# Nanobody substitutions against L-carnitine dehydrogenase

The target was L-carnitine dehydrogenase from Alphaproteobacteria.

Target sequence: MNDALFQSAFRVLPDWVDYNGHMGDFAYGIAFSRSVTALMEEIGLGEAYRAENQATLYTLEMRIGYQRECHEGDAFTVATRVLAVDAKRMHLYQEMLDESGERLAWCEQVLLHVARKSGKPKAAPFPPVAAAHLQEMEMAQRDIPYPDWLNRRTGLG

Starting nanobody, numbered sequentially along the chain: EVQLVESGGGVVQPGGSLRLSCAASGFTFSEYNMYWYRQAAGIERELIASIDTKGRTWYVKSVKGRFTISRDNSENTMYLQMNSLRAEDTGLYYCATLLRRRGSKKPEPHWGQGTLVTVSS

The two are predicted to dock like this:
Amino acid sequence: MNDALFQSAFRVLPDWVDYNGHMGDFAYGIAFSRSVTALMEEIGLGEAYRAENQATLYTLEMRIGYQRECHEGDAFTVATRVLAVDAKRMHLYQEMLDESGERLAWCEQVLLHVARKSGKPKAAPFPPVAAAHLQEMEMAQRDIPYPDWLNRRTGLG
Amino acid sequence: EVQLVESGGGVVQPGGSLRLSCAASGFTFSEYNMYWYRQAAGIERELIASIDTKGRTWYVKSVKGRFTISRDNSENTMYLQMNSLRAEDTGLYYCATLLRRRGSKKPEPHWGQGTLVTVSS
Repeated sequence: MNDALFQSAFRVLPDWVDYNGHMGDFAYGIAFSRSVTALMEEIGLGEAYRAENQATLYTLEMRIGYQRECHEGDAFTVATRVLAVDAKRMHLYQEMLDESGERLAWCEQVLLHVARKSGKPKAAPFPPVAAAHLQEMEMAQRDIPYPDWLNRRTGLG
Repeated sequence: EVQLVESGGGVVQPGGSLRLSCAASGFTFSEYNMYWYRQAAGIERELIASIDTKGRTWYVKSVKGRFTISRDNSENTMYLQMNSLRAEDTGLYYCATLLRRRGSKKPEPHWGQGTLVTVSS
């Protein structure tokens, strides 16, 4: 378990499986998205911040690879890595890992910080606490390997 | 009381250099990460560089390779060496740190007054 990565724990919910008890492709996306919500709480973009500032993260891109099935009640973690951050955006790489550490699925996301001004959503710089957390995570995680096959089209290019 | 005082701003031609300083007092400087922000006219402040307590650095893409952040813990001072300056680097430059006040659950940003950098031909 790599302590430098942000981790969220889950179990496969009854509503997440098909007739055969296999986690459906949509449910992997739910888990990855909920782990981003958990990250937002950790870095100062949580529910209180969002309500106070009429702010959120828009998902600009999401790419999921499915590698192994899992079943109702199975425990897993999502490990989230900050690949890059700029003034208004973050690029994340996530892995869904079973209890033995084997990868079940992976996800890349590009997210944009948006705040409403005069009732209209607009891209905005991260608030100072969130900016500090994100760049600290990127710095701490720089030497952790990630797959060479990641598509370079997803990112902050 | 916490104080951050920026200096070294001025008017410079494109391609020129400036070195900004941030003198810090009222907290144990060596125990806190330090940040440079930039604010251009009409936009919100944006983080452009950071340096942690171990000397590791981070830069936004637009300044990486041109700007160098450093700190001198014996002088309670942070620096920003700015080379190859461009018109888009014009703005107010703020130093910042995050401190937790007594009784607070969250760190809060503390800012200097800013120093103006103008890059013009």

All structures and effects on binding described here were computed, not measured.

## P107K/P109L

Replacing two CDR3 prolines, P107K/P109L, made the modelled interaction stronger. Pro107 had only grazed target Val129, whereas Lys107 lay against target His133 and formed a salt bridge with Glu136. Leu109 kept the contact with target Pro128 and added Val129, a natural match for an aliphatic side chain. The pose also shifted, and binder Tyr37 gained a hydrogen bond to the target's Pro128 backbone. Neither substitution could be credited alone, and the double mutant became the parent.

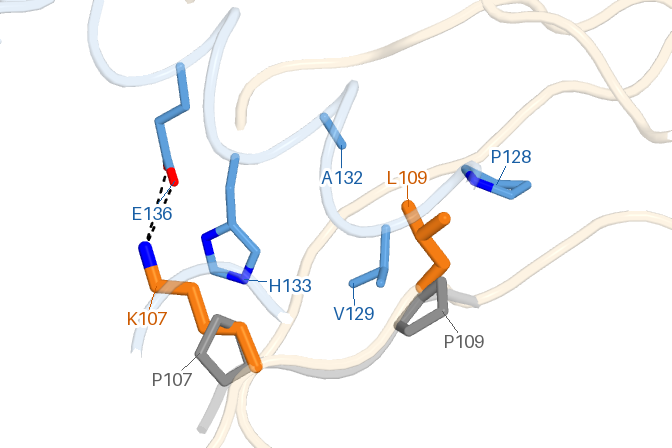
P107K/P109L near target Pro128, Val129, His133 and Glu136, with the old binder overlaid on the new pose, old side chains gray, new ones orange and target residues blue. The close-ups each come from a single predicted structure, whose polar contacts are dashed; a bond that most other predictions lack is treated as absent in the text.

## N33R

With N33R in CDR1, predicted affinity was far lower. Asn33 had made only glancing contact with target Met1, Glu136 and Met139. Arginine rested against Glu136 but formed no salt bridge despite the opposite charges. The site may have lacked room for a long side chain, and the parent was retained.

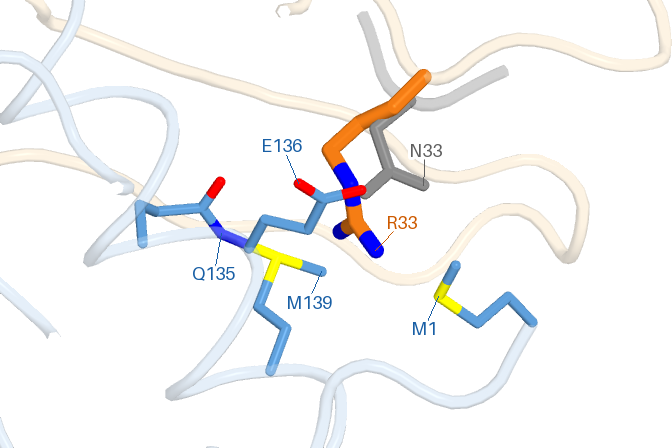
N33R beside target Met1, Gln135, Glu136 and Met139.

## N33K

N33K was also expected to reduce affinity sharply. The mutant could not be placed reliably on the target, so there were no new contacts to interpret. Together, the two substitutions suggested that long, positive side chains did not suit this position. Asn33 stayed.

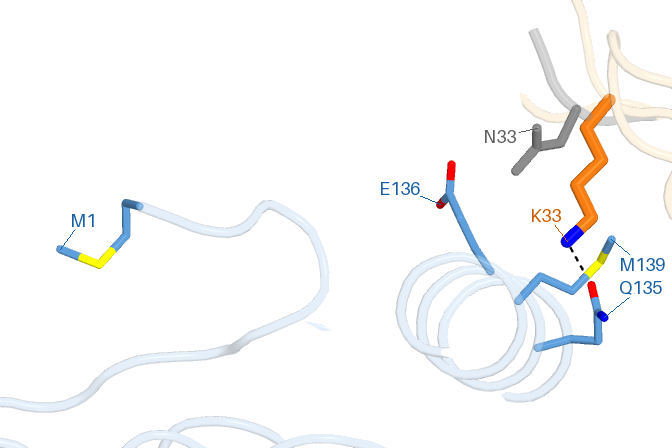
N33K with target Met1, Gln135, Glu136 and Met139.

## R56T/L109M

The modelled interaction became much weaker with R56T/L109M. In CDR2, Arg56 had hydrogen-bonded to the backbone of target Met139 and paired with Asp143, while threonine merely touched Met139. In CDR3, Met109 kept target Val129 but lost Pro128. Either loss could have contributed, and neither substitution was kept.

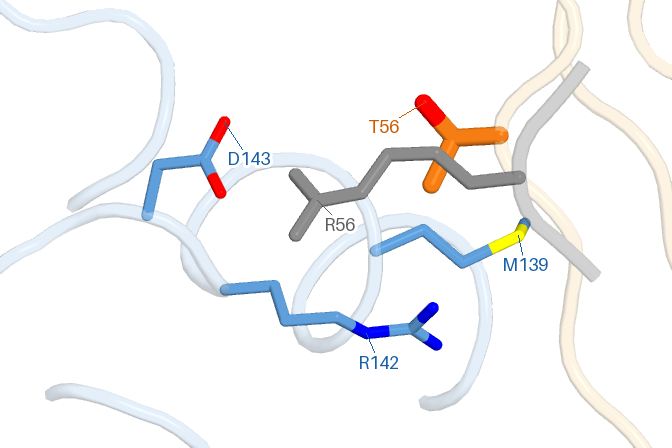
R56T near target Met139, Arg142 and Asp143.

## S50N/K107N

S50N/K107N lowered predicted affinity. Binder position 50, in CDR2, exchanged its contact with target Met139 for one with Gln135. Asn107 remained against target His133 but lacked the salt bridge to Glu136. This mutant could not separate the two effects, and the parent stood.

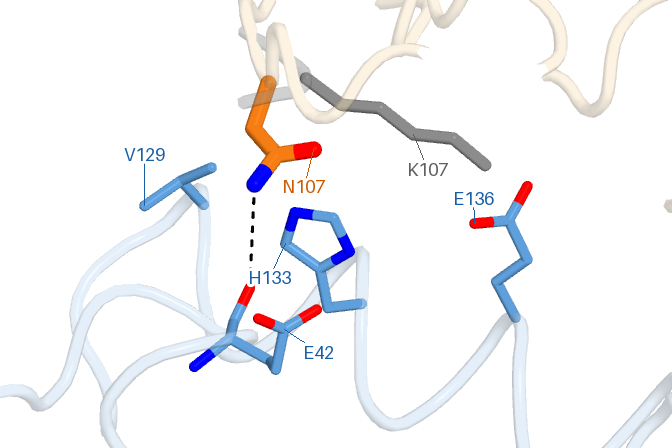
K107N among target Glu42, Val129, His133 and Glu136.

## T53I

Predicted affinity was essentially unchanged by T53I. Neither threonine nor isoleucine at this CDR2 position made a lasting contact with the target, so the added hydrophobic surface presumably had nothing to lie against. Thr53 was retained.

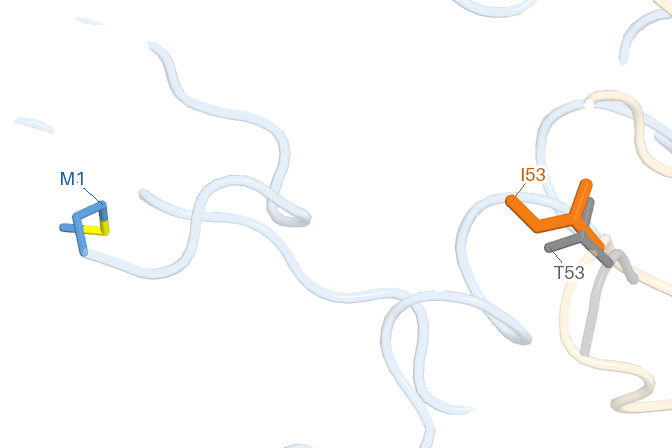
T53I shown with target Met1.

## R56E

The charge reversal R56E weakened the modelled interaction. Glutamate formed a salt bridge with target Arg142, but gave up both the pairing with Asp143 and the hydrogen bond to the Met139 backbone. A charged carboxylate cannot donate a hydrogen bond to a backbone carbonyl, which may explain why this was a poor exchange. The substitution was dropped.

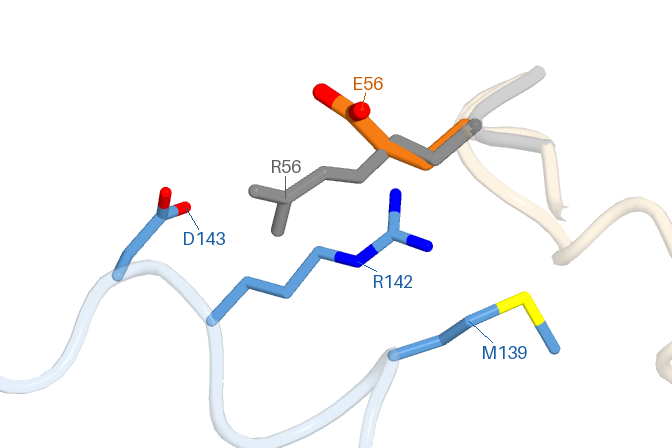
R56E beside target Met139, Arg142 and Asp143.

## K107T

K107T left the modelled interaction about as strong as the parent's. Threonine preserved the contact with target His133 and lost the salt bridge to Glu136, while binder Trp58 picked up target Met139. The salt bridge therefore appeared dispensable, although the added contact may have offset its loss. The parent kept Lys107.

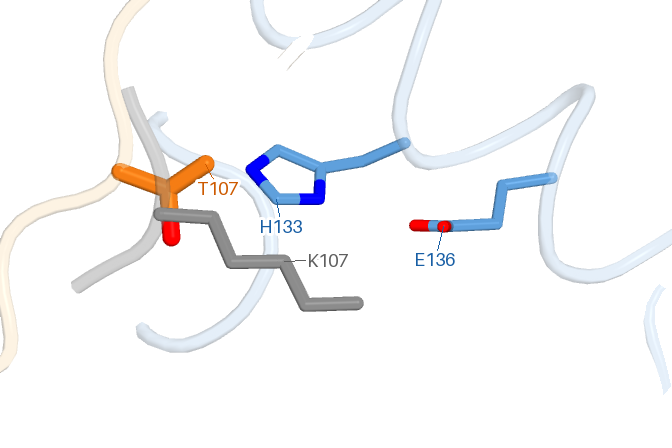
K107T next to target His133 and Glu136.

## R56Q

Predicted affinity was higher with R56Q. Glutamine kept the hydrogen bond to the target's Met139 backbone and settled against Arg142, without the salt bridge to Asp143. Binder Lys106 also gained a hydrogen bond to the backbone of target Glu41. A neutral amide plausibly suited this site because it could still donate a hydrogen bond without placing a positive charge near Arg142. This mutant became the parent.

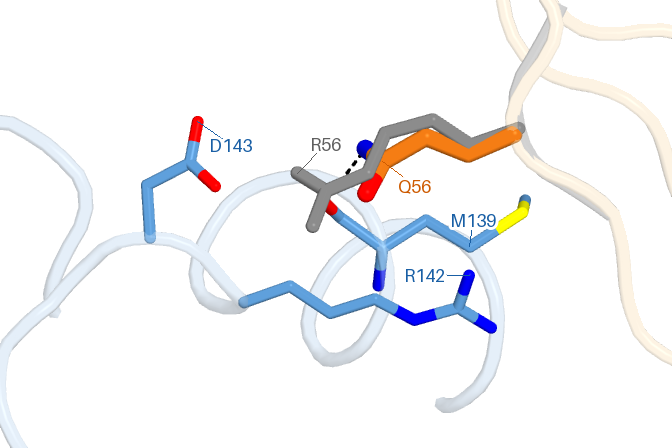
R56Q with target Met139, Arg142 and Asp143.

## Q56A

Trimming the same side chain with Q56A was expected to reduce affinity. Alanine lost the backbone hydrogen bond and scarcely reached target Met139 or Arg142. Elsewhere, binder Tyr35 lost its hydrogen bond to the backbone of target Ala132. Glutamine thus seemed to contribute through its own contacts, beyond removing arginine's charge, and it was retained.

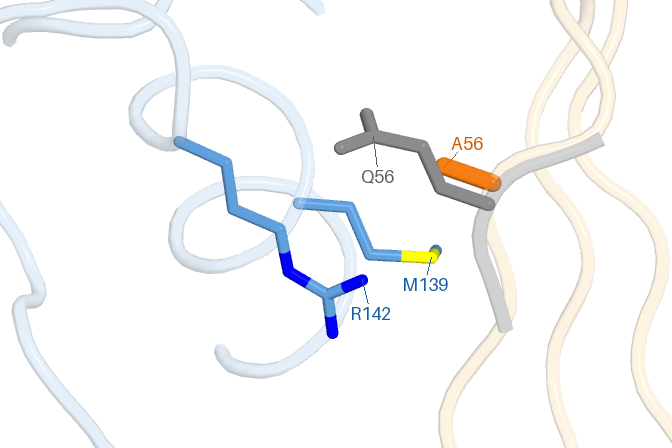
Q56A near target Met139 and Arg142.

## K107Y

K107Y gave a weaker modelled interaction. Tyrosine still lay against target His133 but could not form the salt bridge to Glu136. Since threonine had lost that bridge at little predicted cost, disturbance by the bulky ring seemed the likelier cause. Consistent with this, binder Tyr35 and Leu98 lost interactions with target Ala132, and binder Lys106 lost its bond to target Glu41. Lys107 stayed.

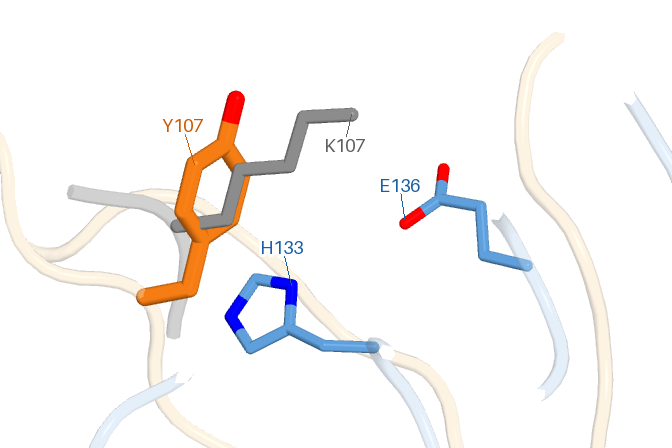
K107Y beside target His133 and Glu136.

## S50N

On its own, S50N made no appreciable difference to predicted affinity. Asparagine kept serine's contact with target Met139 and added Gln135, while binder Lys54 paired with target Asp143. The extra contacts brought no evident benefit, so Ser50 remained. The result hinted that the earlier S50N/K107N loss came from Asn107 or from the combination, though the parent had since changed.

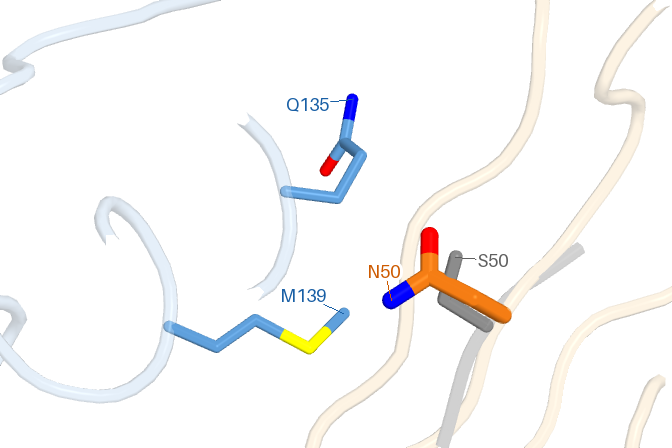
S50N near target Gln135 and Met139.

## W58Y/L109G

Predicted affinity fell with W58Y/L109G. In CDR2, Tyr58 touched target Gln135 as tryptophan had. Gly109, having no side chain, lost target Pro128 and only brushed Val129. The missing hydrophobic contact was a plausible cause, but the substitutions were not tested separately. Both were set aside.

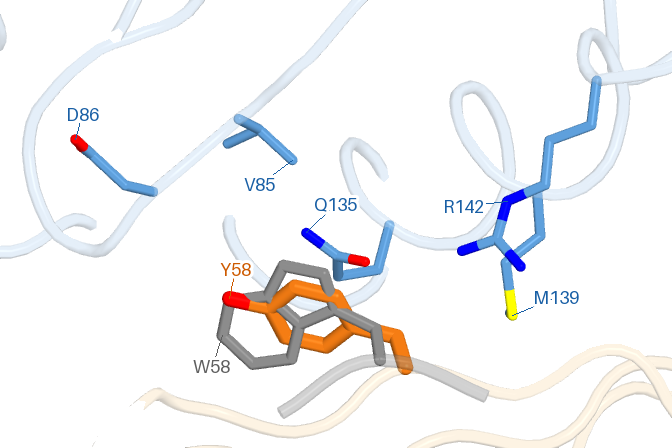
W58Y among target Val85, Asp86, Gln135, Met139 and Arg142.

## Y35H

Y35H, in CDR1, was expected to enhance affinity. Tyr35 had rested on target Ala132 and hydrogen-bonded to its backbone. His35 still touched Ala132, but now contacted and hydrogen-bonded to target Glu136. Binder Asn33 also bonded to that glutamate and binder Leu98 came against it, while the Lys107 salt bridge and the Lys106 hydrogen bond disappeared. The smaller ring may have let several binder residues gather around the carboxylate. This mutant became the parent.

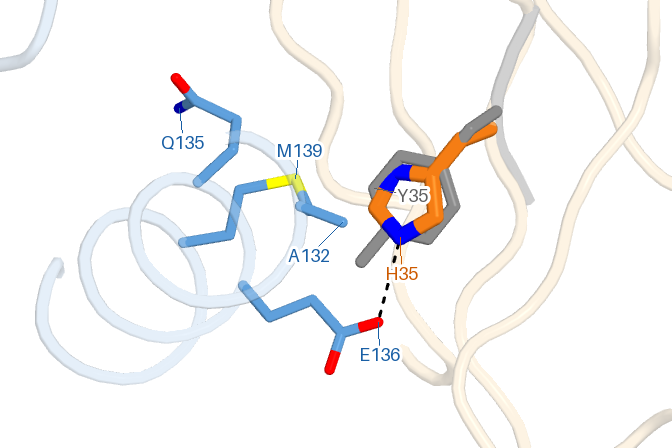
Y35H with target Ala132, Gln135, Glu136 and Met139.

## W58T

The modelled interaction held roughly steady with W58T. Like tryptophan, threonine touched and hydrogen-bonded to target Gln135, and it also reached Met139. A large aromatic ring therefore appeared unnecessary here, but with no clear gain the parent kept Trp58.

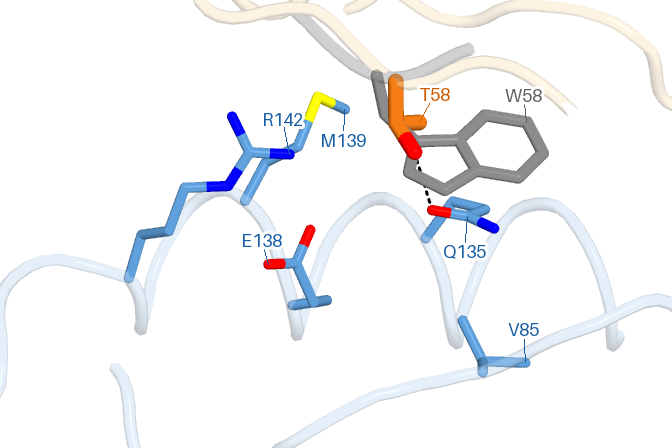
W58T near target Val85, Gln135, Glu138, Met139 and Arg142.

## Y35H/R56Q/P107K/P109L

The best design overall carried Y35H/R56Q/P107K/P109L. Its predicted affinity was far higher than that of the starting nanobody, and its interface was modelled with confidence.

Final sequence: EVQLVESGGGVVQPGGSLRLSCAASGFTFSEYNMHWYRQAAGIERELIASIDTKGQTWYVKSVKGRFTISRDNSENTMYLQMNSLRAEDTGLYYCATLLRRRGSKKKELHWGQGTLVTVSS

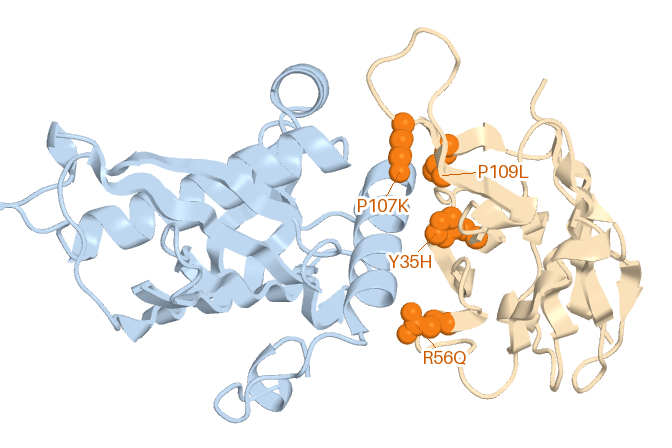
The whole final complex, with the target pale blue, the binder pale orange and the side chains that differ from the start as orange spheres.

The predictions favored a binder covering the mostly helical target stretch from Pro128 to Asp143. At one end, target Pro128 and Val129 were met by hydrophobic and aromatic side chains, with binder Leu109 touching both and framework Tyr37 and Trp111 lying against Pro128. In the middle, target Glu136 was best served by compact hydrogen-bond donors, binder Asn33 and His35, with Leu98 alongside. At the other end, binder position 56 favored glutamine, a neutral donor long enough to reach the target's Met139 backbone.

The models allowed more freedom elsewhere in the binder: lysine or threonine at 107 against target His133, tryptophan or threonine at 58 against target Gln135, and serine or asparagine at 50. They disfavored long cationic residues at 33, glutamate or alanine at 56 and tyrosine at 107. Replacing Leu109 also looked unfavorable, though that evidence came only from double mutants. Salt bridges were a poor guide to predicted affinity, which seemed to depend more on side-chain fit and well-placed hydrogen bonds.